Researcher: This site mixes two surfaces that want different things. One is greasy and aromatic, built from the target's Y35, P78, F79 and Y80. The other is polar loop, around the target's H32, G84, T85 and R86, with much of its backbone exposed. A binder has to bury the first without leaving the second unsatisfied. The target is a Ricin B lectin domain-containing protein from unclassified Streptomyces, and the binder is a nanobody. Both are numbered sequentially along the chains shown, not by an antibody scheme.

Target sequence: MAFTCLLSGAGSAAAGTNGQKLYFHQVYSQPHATYSVLVQGYNEQGRWVTGCFNTEGAEWKTLDGWWWVGQVAYSTYPFYNCQGTRIYSNTAQVPKDQGSQDWVVIQG

Starting nanobody: QVQLAESGGGLVQPGGSLRLSCSASGGWSSIIAVGWYRQAPGKQRELVASILLTKDGRTNYADSVKGRFTISRDNVEKRVYLEMNNLKPEDTAVYYCNAPIRRGQYWGQGTQVTVSS

Modelled complex:
Amino acid sequence: MAFTCLLSGAGSAAAGTNGQKLYFHQVYSQPHATYSVLVQGYNEQGRWVTGCFNTEGAEWKTLDGWWWVGQVAYSTYPFYNCQGTRIYSNTAQVPKDQGSQDWVVIQG
Amino acid sequence: QVQLAESGGGLVQPGGSLRLSCSASGGWSSIIAVGWYRQAPGKQRELVASILLTKDGRTNYADSVKGRFTISRDNVEKRVYLEMNNLKPEDTAVYYCNAPIRRGQYWGQGTQVTVSS
């Protein structure tokens, strides 16, 4: 009974050793105003997932709550919730282990 | 500061047409996209059409309006239009234009569209 409350496989690894978070950098701020980023790829558990992250026009924004491993595809949007017309898309490679650094920068 | 103003709303019979206009005063050059949202009573605001103001001018439409609504822009007159054809009662809503920019979002005050016999 008590052991079922400790299913903590996700998020228990040391930072940077089991997938990375993404840190979004809005580099095309003129004329871009990116309000959301859609990311697709494999998470740290090997599952194919899609996540939408609201970046709210910030120049730098952490895409929290998710850890990625391998190639991710991402698309940027000028509206919340990954809606409307896509501005930009690209891919990034996310290492499983990069030591003490636990972020990979993606640029849009 | 950017100020947006919608116009062109009104009462129309089912099957009719309206053209909404969104004009911007100040800050047009900092706007990269304009969206038309609508909000019916008791419902959440939904994005129905959007257009990039950049060179390629790409558009996007919600499935519920695709083929009936057309969004367009005029960068010289600093306006975005929503042409609404074959209107249905479920299109009844307040329509808002929206311009997200680096330092925040700008909204118009809305224009009522009522589709009723």

Modeller: Everything I say about structure or binding here is inferred by computation; none of it has been observed in an experiment. In the starting model, the binder's A33, Y37, L47 and P100 cover F79, while S50, R58 and N60 serve the polar loop at T85 and R86.

Researcher: Start in CDR3 with G104->P. The glycine's backbone hydrogen-bonds to the target's Y35. What verdict would you give this edit for binding?

Modeller: Unfavourable; predicted binding goes down by a large margin, and the starting design remains the running best. The model gives no reliable placement for P104. Proline's rigid ring probably disturbs a stretch of loop that relies on its backbone to reach Y35.

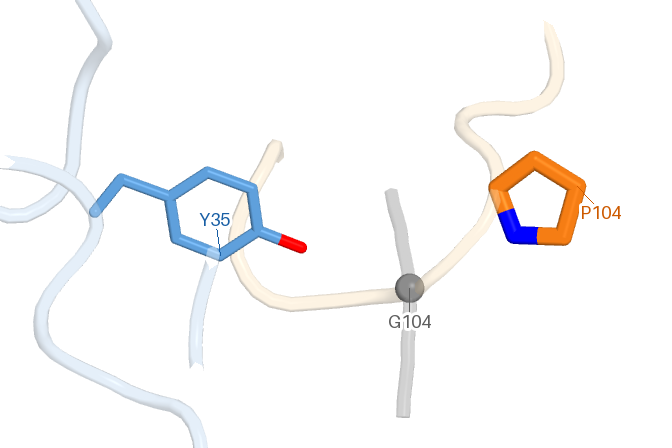
Close-up of G104->P beside the target's Y35, with the old side chain in gray, the new one in orange and the target residue in blue. Dashes in these pictures mark polar contacts in a single prediction; the text goes by what most predictions agree on, which may be fewer bonds.

Researcher: Next, R102->T, also in CDR3. The arginine makes only light contact with the target's S29, Q30, H32, A33 and G57. Is this design a stronger binder than the running best?

Modeller: No, it is predicted to be weaker, so R102 stays. T102 has no trustworthy pose, and the arginine's contacts were too light to explain much. Threonine is shorter and uncharged, so lost reach or lost positive charge may be the cause.

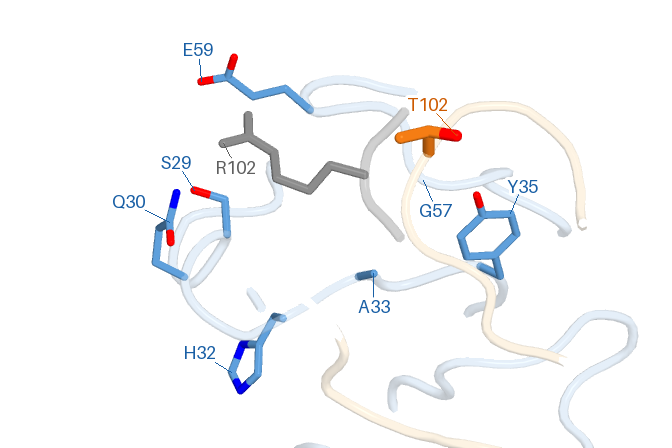
Close-up of R102->T, laid onto the earlier design's pose, near the target's Q30, H32, A33 and G57.

Researcher: In CDR2, take R58->T. The arginine side chain hydrogen-bonds to the backbone of the target's R86, yet sits close to that residue's like charge. Is binding gained or reduced?

Modeller: Neither; predicted binding is about unchanged, and the edit is not carried forward. T58 only grazes the target's T85, and the binder's I32 loses its packing against H32. Perhaps losing the hydrogen bond is offset by relief from the two neighbouring positive charges.

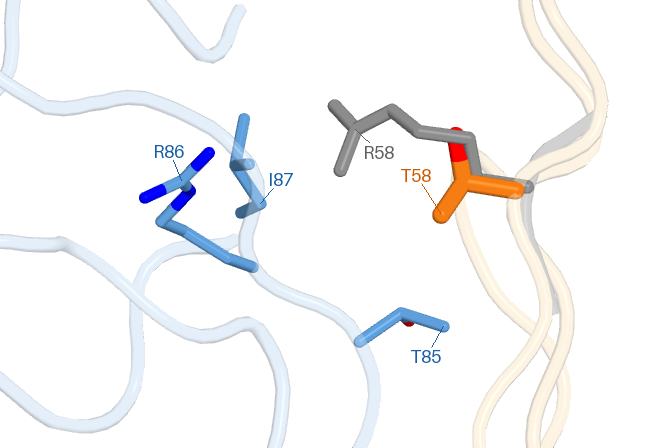
Close-up of R58->T near the target's T85, R86 and I87.

Researcher: Now two CDR3 edits together, N98->Y and I101->K. N98 lightly touches the target's F79, and I101 makes a backbone hydrogen bond to Y35. Judge the pair: does binding to the target drop?

Modeller: Yes, the model predicts a large drop, and the running best stands. Neither new residue has a dependable pose. The design adds a bulky ring at one position and a charge at the other, near an aromatic patch. Either could be at fault, and nothing here separates them.

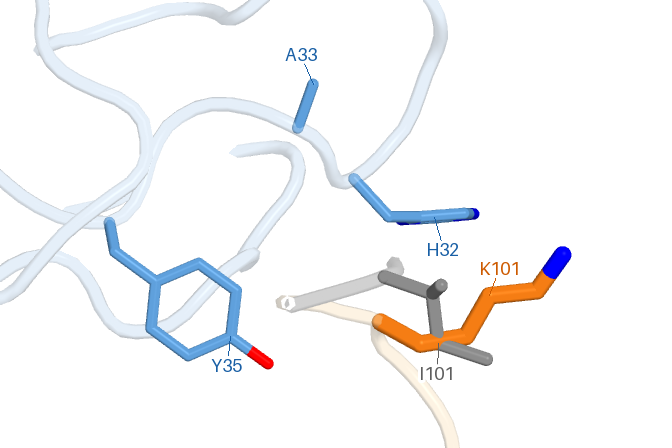
Close-up of I101->K, from the design that also has N98->Y, near the target's H32, A33 and Y35.

Researcher: Back in CDR2, I51->V. The isoleucine just brushes the target's T85. Pick the right word for this design's binding: stronger or weaker?

Modeller: Neither; it is predicted to be about equal, and I51 is kept. V51 brushes T85 in the same way. The two side chains are both greasy and differ little in size, which likely explains the flat result.

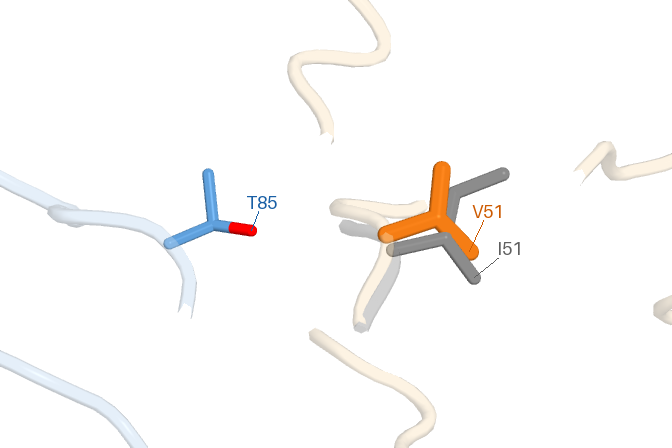
Close-up of I51->V beside the target's T85.

Researcher: Try S50->N with R58->T, both in CDR2. S50 packs against the target's F79, and its side chain hydrogen-bonds to T85, both to the backbone and to the residue's own side chain. R58 has its bond to the R86 backbone. What is the verdict?

Modeller: Unfavourable; predicted binding falls by a large margin, and neither edit is kept. No confident contacts can be read for either residue. R58->T was about neutral alone, so suspicion leans towards S50->N, though the combination itself could be the problem.

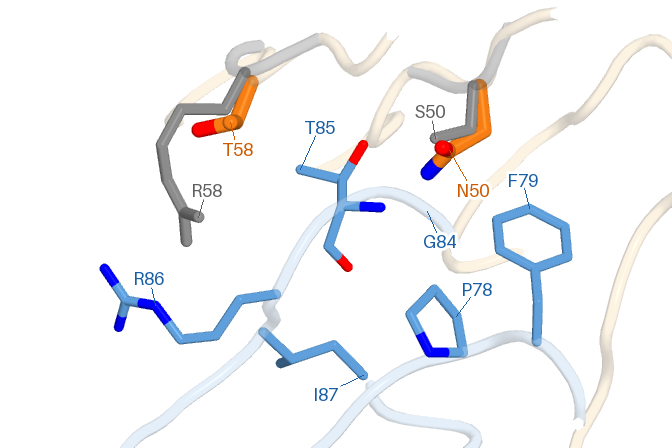
Close-up of S50->N and R58->T, laid onto the earlier design's pose, near the target's F79, G84, T85 and R86.

Researcher: T54->R, again in CDR2. The threonine has no steady contact with the target. Is this a stronger binder than the running best?

Modeller: Yes, it is predicted to be stronger, and it becomes the running best. The contacts don't explain why: R54 has no steady partner either, and I32 loses its packing on the target's H32. A long, charged side chain is at least at ease at an exposed edge.

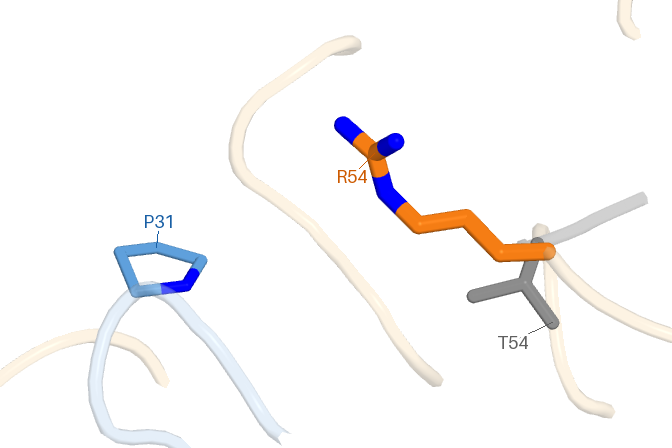
Close-up of T54->R near the target's P31.

Researcher: On that new background, S50->N alone. S50 still packs on the target's F79, and its side chain still bonds to the backbone of T85. Is binding gained or reduced?

Modeller: Reduced, and by a large margin in the prediction, so S50 stays. This isolates the edit: asparagine is harmful here without any change at position 58. N50 has no reliable pose, but its neutral amide may be a poor substitute for the serine hydroxyl beside T85.

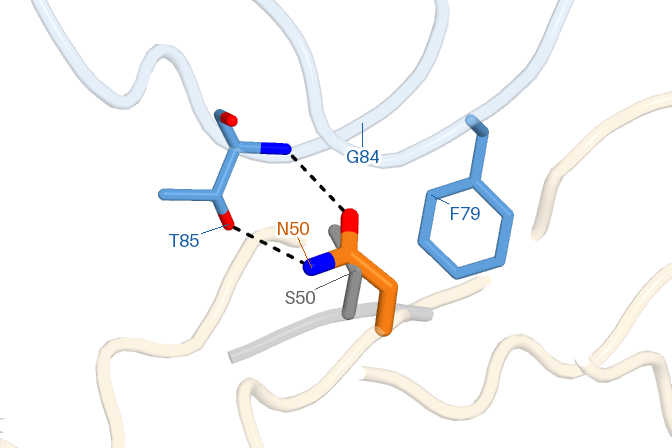
Close-up of S50->N near the target's F79, G84 and T85.

Researcher: In CDR1, A33->L. The binder's alanine nestles against the target's P78 and F79. Judge it: does binding drop?

Modeller: Yes, a large drop is predicted, and A33 is retained. L33 cannot be placed with confidence. Leucine is just as greasy but bulkier, so the likely trouble is lack of room.

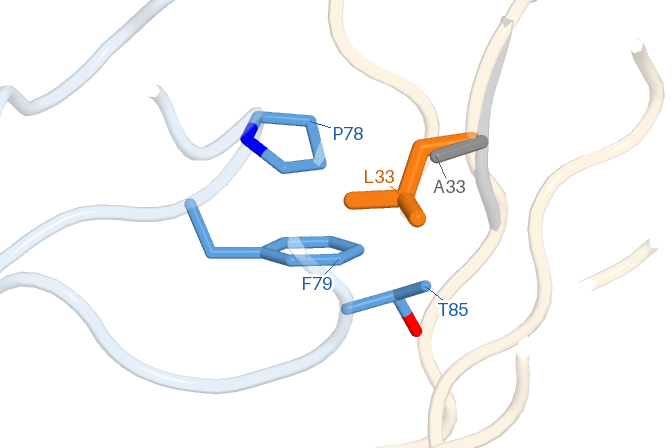
Close-up of A33->L, laid onto the earlier design's pose, near the target's P78, F79 and T85.

Researcher: Two edits together: I32->S in CDR1 and K55->R in CDR2. I32 packs on the target's I87, and K55 only skims it. Stronger or weaker?

Modeller: Stronger, by prediction, and both edits join T54->R in the running best. S32 now packs on the target's P31 and H32, with a backbone hydrogen bond to H32, while R55 merely grazes Q30. Elsewhere, L52 gains H32, the R58 side chain bonds to the backbone of I87, and Q105 loses Y35. A small polar residue plausibly suits the surroundings of H32, but the two edits share the credit.

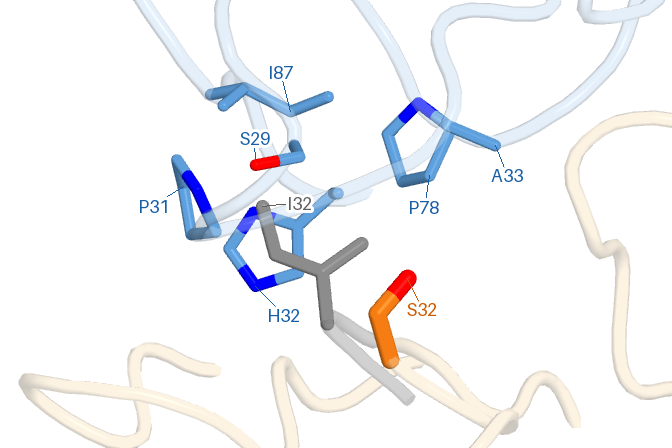
Close-up of I32->S, from the design that also has K55->R, near the target's P31, H32, A33 and I87.

Researcher: P100->D in CDR3. The proline packs against the target's Y35, P78 and F79. What verdict would you give it?

Modeller: Unfavourable; predicted binding goes down sharply, and P100 stays. D100 has no credible pose. A negative charge is probably costly to bury among two aromatic rings and a proline.

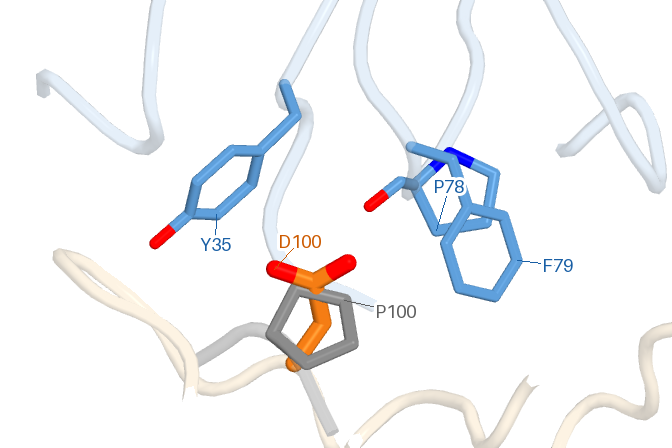
Close-up of P100->D, laid onto the earlier design's pose, near the target's Y35, P78 and F79.

Researcher: V34->K in CDR1. The valine makes slight contact with the target's F79. Is this design stronger than the running best?

Modeller: No, it is predicted to be far weaker, and V34 is kept. The model does not settle on a pose for K34. A long, charged side chain likely fits badly where a compact greasy one sat near F79.

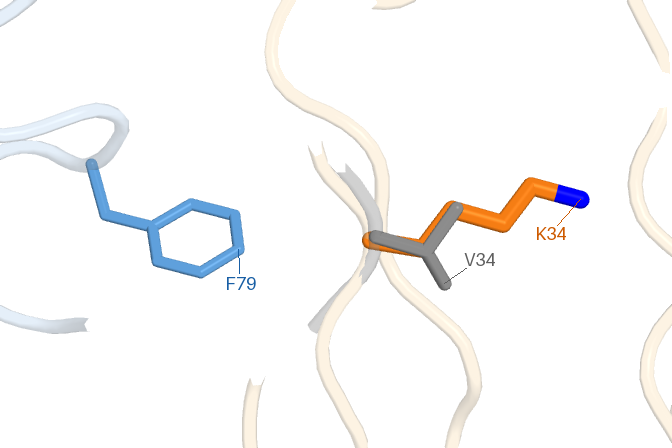
Close-up of V34->K beside the target's F79.

Researcher: Return to the glycine that bonds to the target's Y35 through its backbone, this time with G104->L. Gained or reduced?

Modeller: Reduced, according to the prediction, so the glycine stays. L104 skims the target's Y80, and the bond to Y35 is gone. S32 swaps its H32 contacts for A33, and L47 loses F79. In partial exchange, Y37 hydrogen-bonds to Q83 and L52 reaches P78. The added side chain probably costs the loop its close backbone approach.

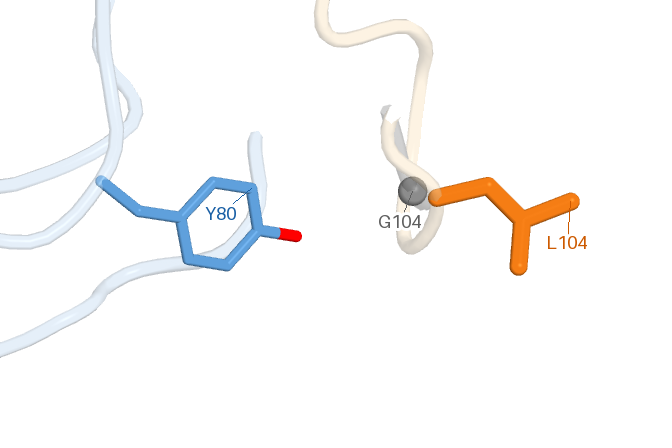
Close-up of G104->L near the target's Y80, with the old binder laid onto the new pose.

Researcher: A33->Q with S50->N. A33 packs on the target's P78 and F79. S50 packs on F79 and bonds to T85 through both its backbone and its side chain. Judge the pair: does binding drop?

Modeller: Yes, a large drop is predicted, and neither edit is carried forward. Neither residue has a usable pose. S50->N was already very harmful alone, so this design can't show how much A33->Q adds, though glutamine is also much larger than alanine.

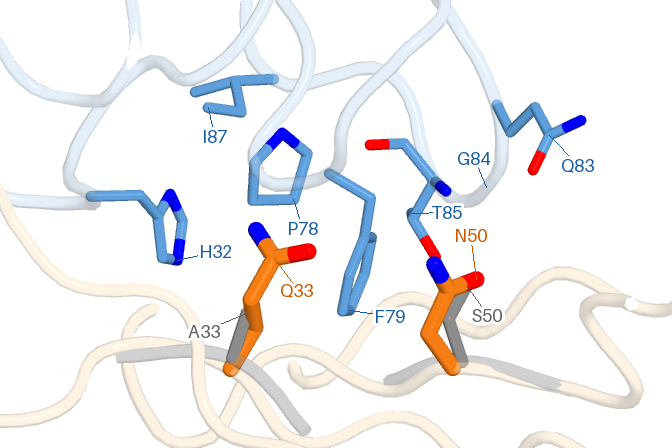
Close-up of A33->Q and S50->N, laid onto the earlier design's pose, near the target's P78, F79, G84 and T85.

Researcher: G35->R in CDR1 plus I51->T in CDR2. G35 lightly touches the target's F79, and I51 lightly touches T85. Stronger or weaker?

Modeller: Weaker, by a large predicted margin, so both old residues remain. No firm pose emerges. Arginine puts bulk and charge where glycine had no side chain, which makes it a plausible culprit, but threonine's polarity at 51 is not ruled out.

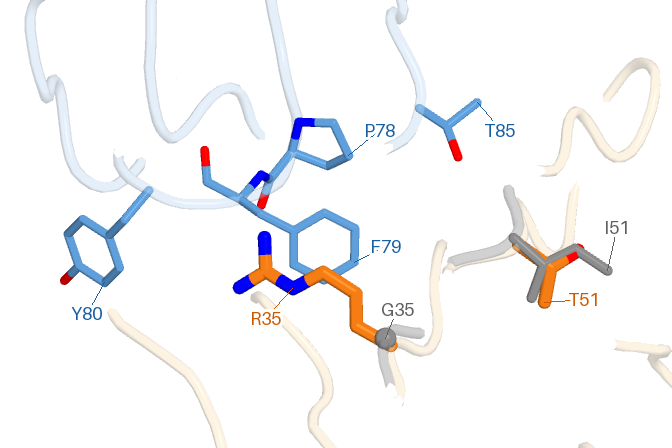
Close-up of G35->R and I51->T, laid onto the earlier design's pose, near the target's P78, F79, Y80 and T85.

Researcher: S32->N with R102->Y. S32 packs on the target's P31 and H32 and has its backbone bond to H32; R102 now packs on the target's A33. What is the verdict?

Modeller: Unfavourable; predicted binding goes down, and the running best is unchanged. N32 shifts to Q30 and A33, and Y102 packs on H32. R54 trades P31 for Q30, and R55 gains I87, but L52 loses H32 and P100 loses P78. Losing the positive charge at 102 may matter, as it may have with threonine, but S32->N is not separated from it.

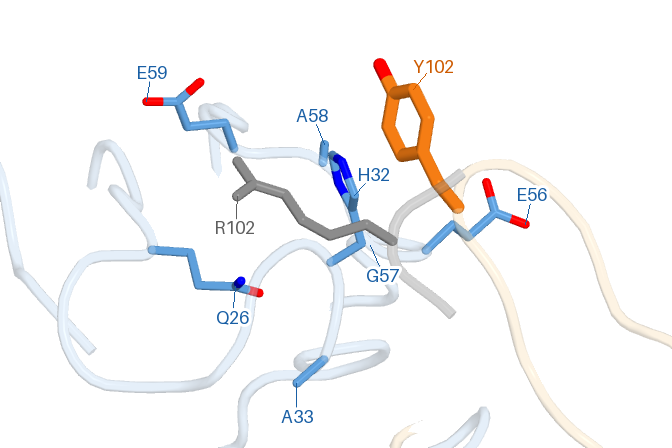
Close-up of R102->Y, from the design that also has S32->N, near the target's Q26, H32, A33 and G57.

Researcher: S50->D. The serine packs on the target's F79 and bonds to T85 through backbone and side chain. Is this a stronger binder than the running best?

Modeller: Yes, predicted stronger, and D50 enters the running best. Its side chain keeps both bonds to T85, to backbone and side chain, and it now packs on F79, G84 and T85, though its own backbone bond is lost. N60 gains a backbone bond to T85, and R58 packs on T85 but gives up its bond to I87. S32 trades its backbone bond to H32 for a side-chain bond to the backbone of A33, and P100 loses P78. Asparagine is nearly the same size and did badly, so the negative charge probably matters more than the bulk.

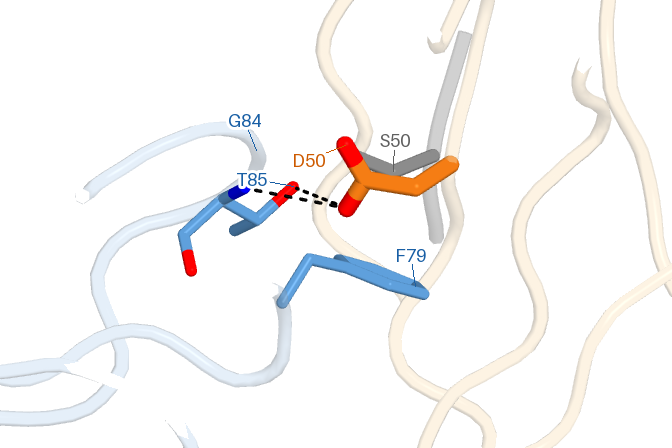
Close-up of S50->D near the target's F79, G84 and T85.

Researcher: Then test that position again with D50->T. The aspartate packs on the target's F79, G84 and T85 and holds its two side-chain bonds to T85. Gained or reduced?

Modeller: Reduced, with a large predicted loss, so D50 stays. T50 still packs on F79 and G84 but loses T85 altogether. S32's bond to A33, L52's packing on H32 and N60's bond to T85 also go. Losing the charge along with the T85 hydrogen bonds is the likely reason.

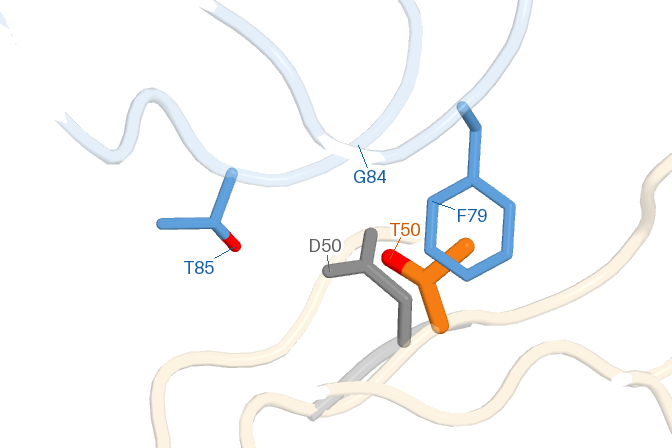
Close-up of D50->T near the target's F79, G84 and T85.

Researcher: P100->I in CDR3. The proline packs on the target's Y35 and F79. Judge it: does binding drop?

Modeller: No, it is predicted to hold about steady, and P100 is kept. I100 packs on the same two rings, so one greasy side chain seems to replace another. Around it, L52 gains P78, R54 a backbone bond to H32, and R55 P31, while R58 loses T85 and R102 loses Q26 and A33.

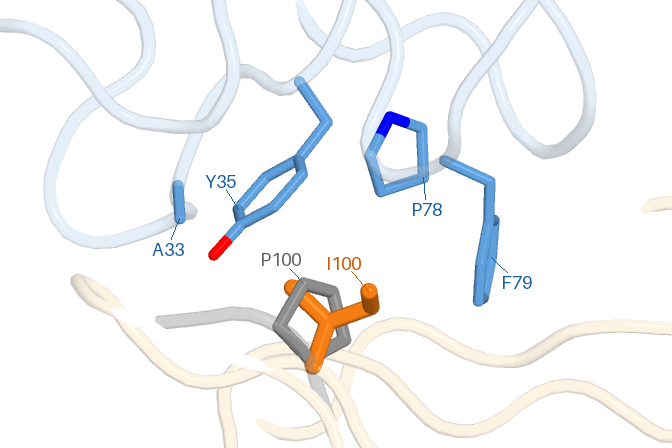
Close-up of P100->I near the target's A33, Y35, P78 and F79.

Researcher: Which design ends up best, then?

Modeller: The one with I32->S, S50->D, T54->R and K55->R. It is predicted to bind far more strongly than the start, with moderate confidence in its modelled interface.

Final design: QVQLAESGGGLVQPGGSLRLSCSASGGWSSISAVGWYRQAPGKQRELVADILLRRDGRTNYADSVKGRFTISRDNVEKRVYLEMNNLKPEDTAVYYCNAPIRRGQYWGQGTQVTVSS

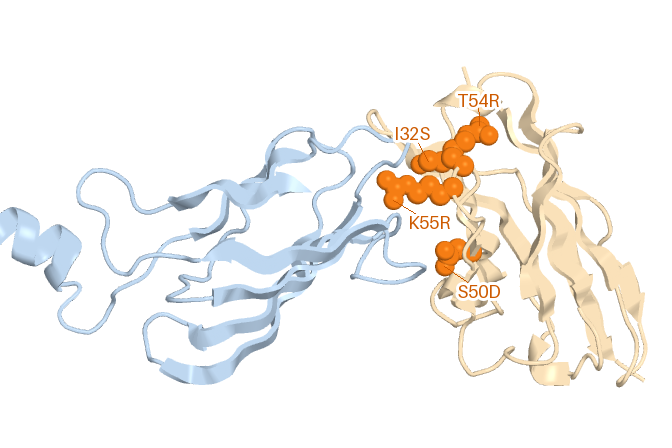
The whole final complex, with the target in pale blue, the binder in pale orange and the side chains that differ from the start as orange spheres.

Researcher: What does this target want from a binder?

Modeller: The predictions favor a negative charge at position 50, where aspartate serves T85 while resting on F79. Serine is acceptable there, but asparagine and threonine do badly. Against the target's aromatic patch, they favor a small alanine at 33 and a greasy residue at 100, where proline and isoleucine do about equally well and aspartate does not. Position 34 should stay greasy rather than take a lysine.

At 104 they favor glycine, whose backbone meets Y35; both proline and leucine cost binding. Arginine looks best kept at 102, though one of its two replacements came with another edit. Arginine at 54 helps for reasons the contacts don't reveal, and serine at 32 with arginine at 55 helps as a pair. Positions 51 and 58 tolerate valine and threonine respectively, each tested alone.

What to avoid is bulk at 33, side chains at 104, and charge pushed into the greasy patch around Y35, P78 and F79. Arginine at 35 is also suspect, though it was only tried alongside a second edit.